User: An aspartate on a helix of bacterial methionine synthase sits amid the site facing this antibody Fv. What surrounds it?

Target: MKPVGKVIIGTVKGDLHDIGKNLVAMMLQGNGFEVVDLGVDVAPEKFIDSVKETGATVIALSALLTTTMPGMKQTIDALQAAGVRDNVKVMIGGAPVTQKFSDEIGADGYAPDAASAVDLAKVLVGIAA

Starting design: VH: QVQLQESGPGLVKPSETLSLTCTVSGFSVSSYAVHWVRQAPGKGLEWLGVIASKGLTAYNTPFTSRLTISVDTSKNQFSLKLSSVTAADTAVYYCARRGNEGFEHWGQGTLVTVSS VL: EIVLTQSPDFQSVTPKEKVTITCRASQDVEDSLHWYQQKPDQSPKLLIKHASTLESGIPSRFSGSGSGTDFTLTINSLEAEDAATYYCQQNLLYPVTFGQGTKLEIK

In silico complex, binder last:
Amino acid sequence: MKPVGKVIIGTVKGDLHDIGKNLVAMMLQGNGFEVVDLGVDVAPEKFIDSVKETGATVIALSALLTTTMPGMKQTIDALQAAGVRDNVKVMIGGAPVTQKFSDEIGADGYAPDAASAVDLAKVLVGIAA
Amino acid sequence: QVQLQESGPGLVKPSETLSLTCTVSGFSVSSYAVHWVRQAPGKGLEWLGVIASKGLTAYNTPFTSRLTISVDTSKNQFSLKLSSVTAADTAVYYCARRGNEGFEHWGQGTLVTVSS
Amino acid sequence: EIVLTQSPDFQSVTPKEKVTITCRASQDVEDSLHWYQQKPDQSPKLLIKHASTLESGIPSRFSGSGSGTDFTLTINSLEAEDAATYYCQQNLLYPVTFGQGTKLEIK
């Protein structure tokens, strides 16, 4: 069975929260996605390297502190500087994250919980394919 | 408490556009995905499409040229428009929200009859 | 598109008996197979999610099993209120698809 899609997931640099990220990863796996879980405290360079190594078309970013939320924009900007932004769709989530913040930083979508993340990832994979 | 309620005209003439709304409470329409499903009288369930974050949509293949699903955050509403309808589009239309795995939350449905 | 084929299309059953409904997928859907009950003039109601997990508030006489392509919904000791149409659903891949339905009637 071919996977529905491949998603890179990680909690942004400076943030060590993984419970919500792990729930999202588990839900994606249970819904046919191949998940490349980079863990926590993930620097933008690691997301870039993972896109190049795996060919994943979706990146999921997590942050649970208002002070680490800027790491989401930093990651998106780094993807653009590395010339891979157009190869991927970026979705974001975490307790302090909002739809407004998603729009402000140029993410492709926001998911407030794991079920929403599955629906969003399926839509994003369809666009990327 | 998640709730969904469909509403619409009930009767639509052939070749016109069917227009429905799904009014929701208990979640943010801008952030959560909503699915549309219909059921012709005496027939099974047919998935029409989904709208997700930022108004991103995916439609079932037969409907890609006629179906528009949208969201109005100011009214807490999702909308469905199906153009160029025929008698084959007569059905009960549901909006539904996914829980963790399946569609846990369904509206009550609204019957749309396509007739002269 | 993933086609789901249910069996039987219709069954007339006696209360207290065991009922088995099957759903076969045209390709591997892993565990992304869900079961719904629909009574006349009502919306579908989720019974079983992820092939075998009972939804909150659903009586324990309902159970689900299977994975991959072959799935089963079982009603152990049928009650009169279980007269309804039952649908399986896969939502592994878009488009989301449903089985054609199985109508249960009480003798």

Advisor: Numbering each chain sequentially, that is target D119, met by VH A33, H35 and R98. Nearby, target K122 hydrogen-bonds to the VL backbone. All structures and binding outcomes here are predictions, with no measurements behind them.

User: The first round changes VH S to P at position 31, VH V to Y at 50 and VL L to I at 92. S31 rests against target Y110 and P112, V50 grazes target V123, and L92 contacts target M1, V4, N31 and K122. Does the grip weaken or strengthen?

Advisor: The predicted grip weakens greatly, and no reliable pose emerges. No one mutation can be blamed.

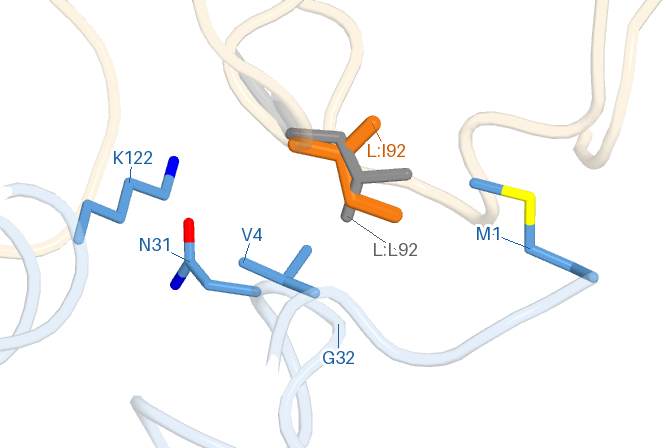
VL L to I at 92, overlaid on the parent's pose near target V4 and K122, with the old side chain gray, the new orange and the target blue. These views use one predicted model apiece and draw its polar contacts as dashes; the text goes by what most predictions agree on, which may be fewer bonds.

User: VH N100 brushes target M27 and A115. How does N to W there affect binding strength?

Advisor: Predicted strength decreases. The placement is uncertain, but the bulky ring may not fit.

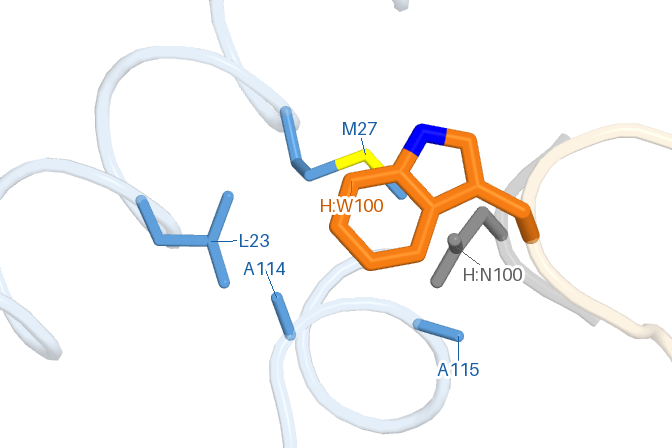
VH N to W at 100, beside target M27 and A115.

User: Take VH S to N at 31, S to A at 53 and G to K at 99. S31 meets target Y110 and P112, S53 hydrogen-bonds to target Q99 and the Y110 backbone, and G99 skims target A115. What happens to association?

Advisor: It is predicted to weaken sharply, with no dependable pose. Alanine lacks serine's hydroxyl, which may contribute, but the effects are entangled.

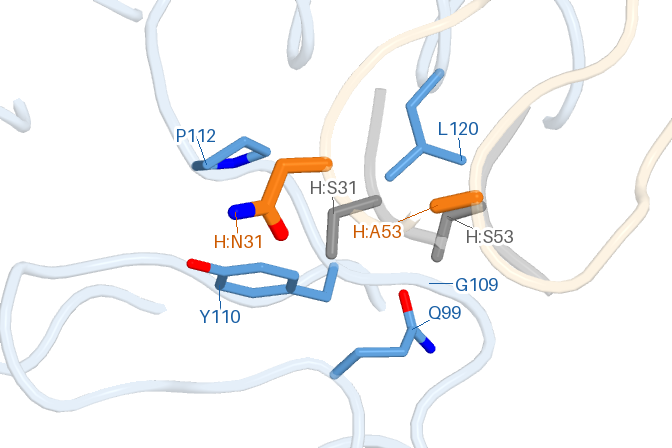
VH S to A at 53 and S to N at 31, overlaid on the parent's pose near target Q99, Y110 and P112.

User: Does VH S to D at position 31 alone, against target Y110 and P112, alter the grip?

Advisor: The modelled grip is far weaker, and the pose unresolved. Every replacement of this serine accompanies a large loss, suggesting a snug spot suited to a small, neutral residue.

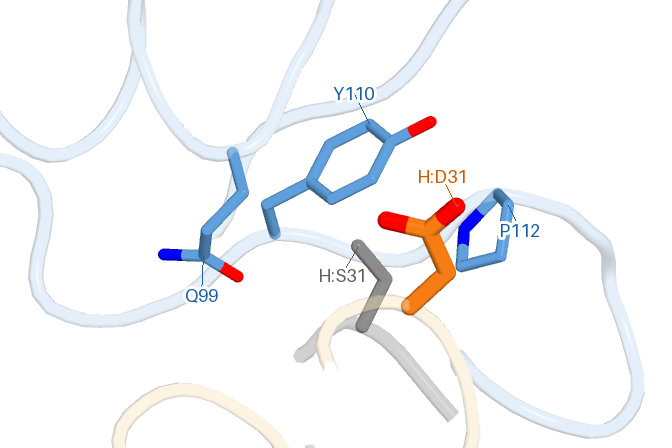
VH S to D at 31, beside target Y110 and P112.

User: Identify the impact of VH N to E at position 100, which lightly touches target M27 and A115.

Advisor: Predicted binding strength increases, making this the parent for the next round. E100 makes the same faint contacts, so they do not explain the gain.

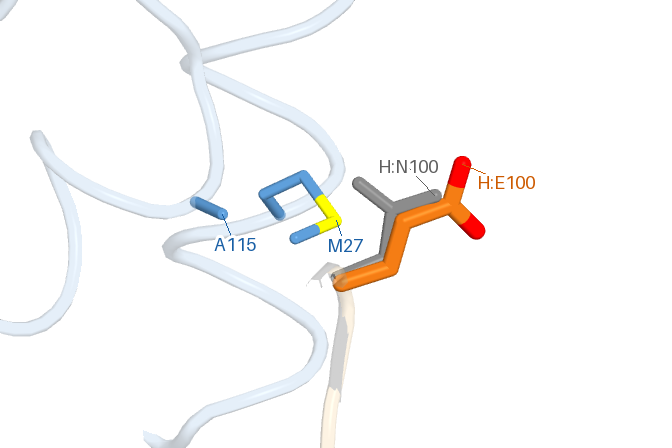
VH N to E at 100, beside target M27 and A115.

User: VH E101 grazes target M27 and N31. Does E to G there weaken or strengthen association?

Advisor: It strengthens the computed association and is carried forward. G101 has no steady contact, but VH E100 now settles against target M27. VH Y32 loses its hydrogen bond to target D113, and VL Y94 its packing against target V123. Added flexibility, or removing one of two adjacent negative charges, may help the loop sit better.

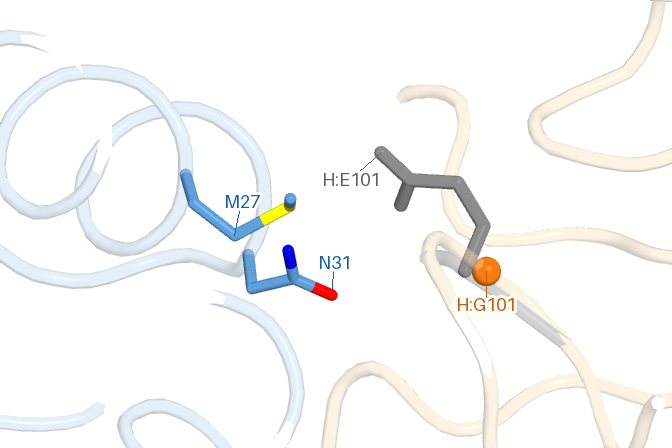
VH E to G at 101, beside target M27 and N31.

User: Consider VH V to Y at 50, S to Q at 53 and K to T at 54. V50 skims target V123, S53 bonds to target Q99 and Y110, and K54 forms a salt bridge with target D103. How does the grip respond?

Advisor: It is predicted to weaken greatly, leaving no trustworthy pose. Crowding or the lost charge pair could contribute, but this round cannot separate them.

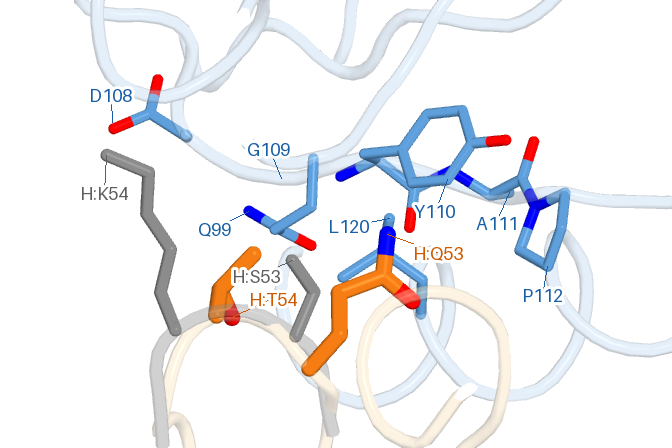
VH K to T at 54 and S to Q at 53, overlaid on the parent's pose near target Q99, D108 and Y110.

User: Besides its hydrogen bonds, VH S53 nestles against target G109 and L120. What does S to V alone do to binding strength?

Advisor: Computed strength falls steeply, without a settled pose. Valine's branched side chain cannot hydrogen-bond, which probably matters here.

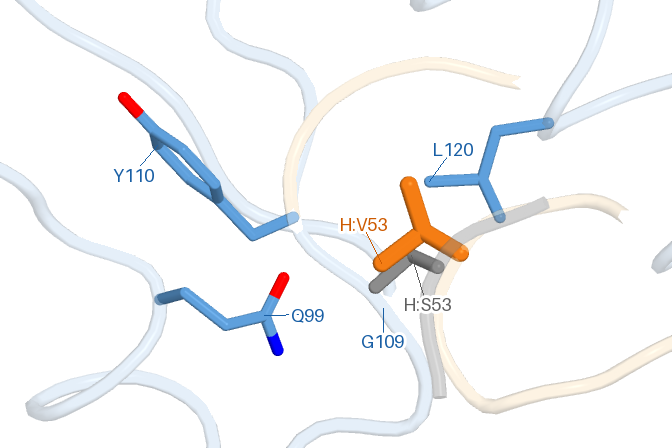
VH S to V at 53, overlaid on the parent's pose near target Q99, Y110 and L120.

User: VH G99 only brushes target A115. Does G to Y there change association?

Advisor: The predicted association is much weaker. No convincing pose results, but with the earlier lysine variant, this suggests little room for a large side chain.

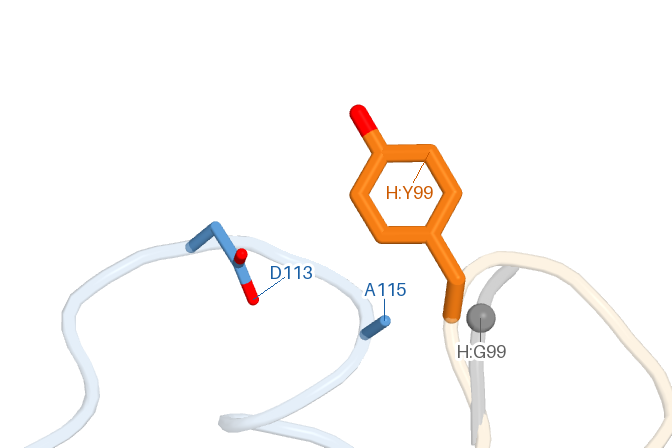
VH G to Y at 99, beside target D113 and A115.

User: Does VH S to M at position 53, amid target Q99, G109, Y110 and L120, loosen or tighten the grip?

Advisor: The modelled grip loosens greatly, and the placement is unclear. Variants with A, Q, V or M here all fare poorly, so both small size and a hydroxyl seem to matter.

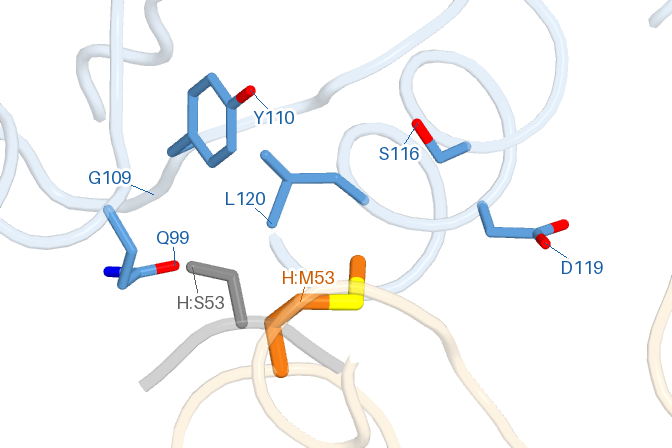
VH S to M at 53, beside target Q99, Y110 and L120.

User: This round combines VH S to R at 30, VH V to W at 50 and VL Y to W at 94. S30 grazes target Q99 and V50 target V123, while Y94 hydrogen-bonds to target D119 and leans on K122. What is the impact?

Advisor: Predicted binding strength decreases sharply, with no reliable pose. All three side chains grow, so crowding is plausible, though its source is unclear.

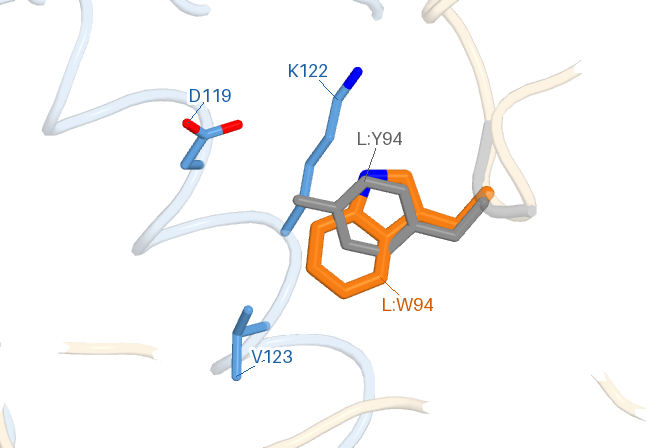
VL Y to W at 94, overlaid on the parent's pose near target D119, K122 and V123.

User: What about VH S to N at 30, VL D to G at 31 and VL S to N at 32? In the parent, these just reach target Q99, G30, and G30 and N31, respectively.

Advisor: The computed association strengthens, and this becomes the parent. VH N30 packs against target Q99. VL N32 hydrogen-bonds to the target G30 backbone and rests on target N31, while VL G31 makes no steady contact. Asparagine's longer reach may help, but no mutation is isolated.

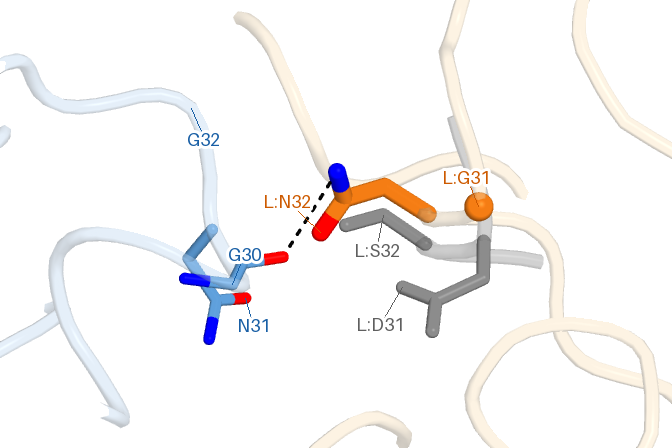
VL S to N at 32 and D to G at 31, beside target G30 and N31.

User: Take VH Y to L at 32, VH H to D at 35 and VL E to D at 30. Y32 lies against target P112, H35 hydrogen-bonds to target D119, and E30 contacts target M1. How does the grip fare?

Advisor: It is predicted to be far weaker, with the pose unresolved. An acid facing target D119 could be repelled, although the other mutations may also cost packing.

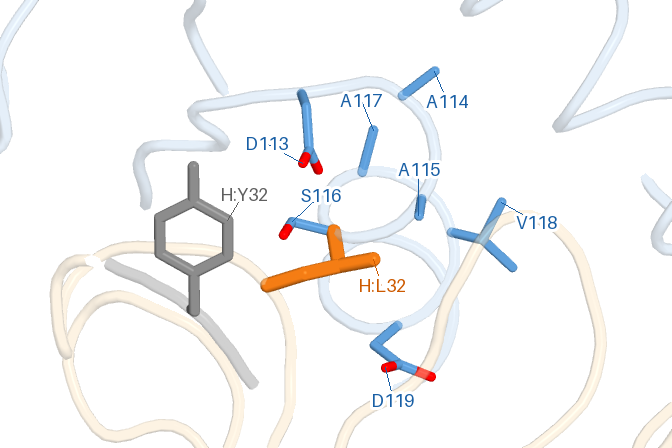
VH Y to L at 32, overlaid on the parent's pose near target D113, S116 and D119.

User: VL G31 has no steady target contact. How does G to D there affect binding strength?

Advisor: Predicted strength increases, and the reversion is kept. D31 merely skims target G30, which does not explain the gain. The earlier improvement therefore probably comes from one or both asparagines.

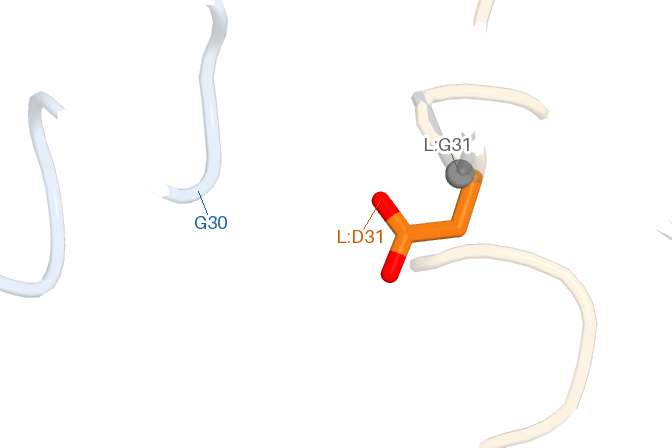
VL G to D at 31, beside target G30.

User: VH V50 lightly touches target V123. Does V to W alone weaken or strengthen association?

Advisor: It greatly weakens the modelled association, leaving no dependable pose. Every variant with an aromatic ring here does badly, suggesting that light contact does not mean spare room.

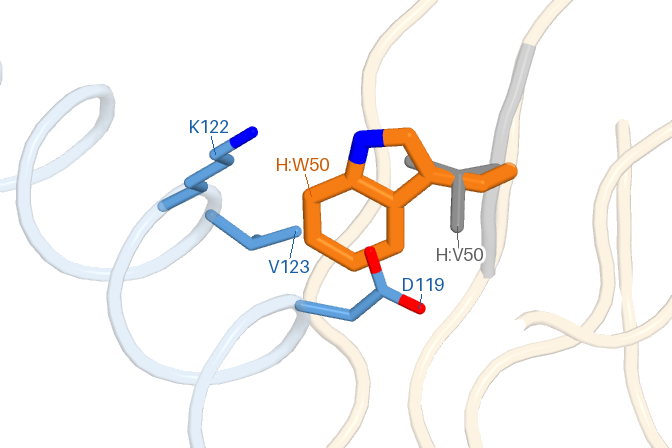
VH V to W at 50, overlaid on the parent's pose near target D119, K122 and V123.

User: Which design ranks best overall?

Advisor: The one carrying VH N30, E100 and G101 with VL N32, predicted to bind far better than the start: VH: QVQLQESGPGLVKPSETLSLTCTVSGFSVNSYAVHWVRQAPGKGLEWLGVIASKGLTAYNTPFTSRLTISVDTSKNQFSLKLSSVTAADTAVYYCARRGEGGFEHWGQGTLVTVSS VL: EIVLTQSPDFQSVTPKEKVTITCRASQDVEDNLHWYQQKPDQSPKLLIKHASTLESGIPSRFSGSGSGTDFTLTINSLEAEDAATYYCQQNLLYPVTFGQGTKLEIK

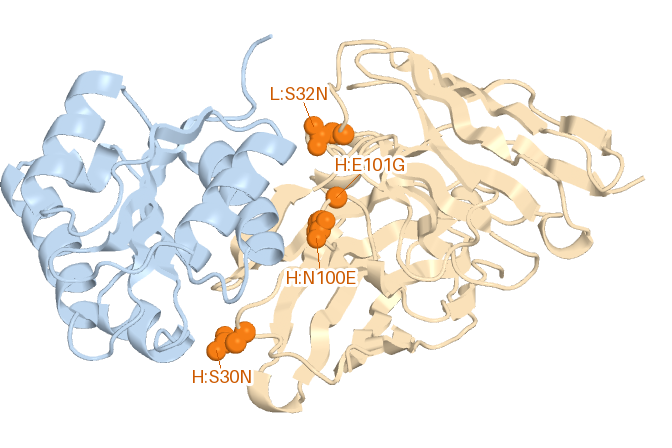
The final complex, target pale blue and binder pale orange, with side chains that differ from the start as orange spheres.

User: What does this target want from a binder?

Advisor: The predictions favor surrounding target D119 with hydrogen-bond donors and positive charge, from VH H35, VH R98 and VL Y94. The backbones of VL N91 and L92 hold target K122, while VL leucines 92 and 93 cover target V4. Around target Y110, small serines suit VH 31 and 53, and VH K54 pairs with target D103.

At the edges, the predictions prefer glutamate at VH 100, glycine at VH 101 and aspartate at VL 31. Asparagines at VH 30 and VL 32 are supported only jointly, and the latter's contacts do not persist in the final model. The predictions disfavor bulky rings at VH 50, 99 and 100, aspartate at VH 31, and hydrophobic replacements at VH 53.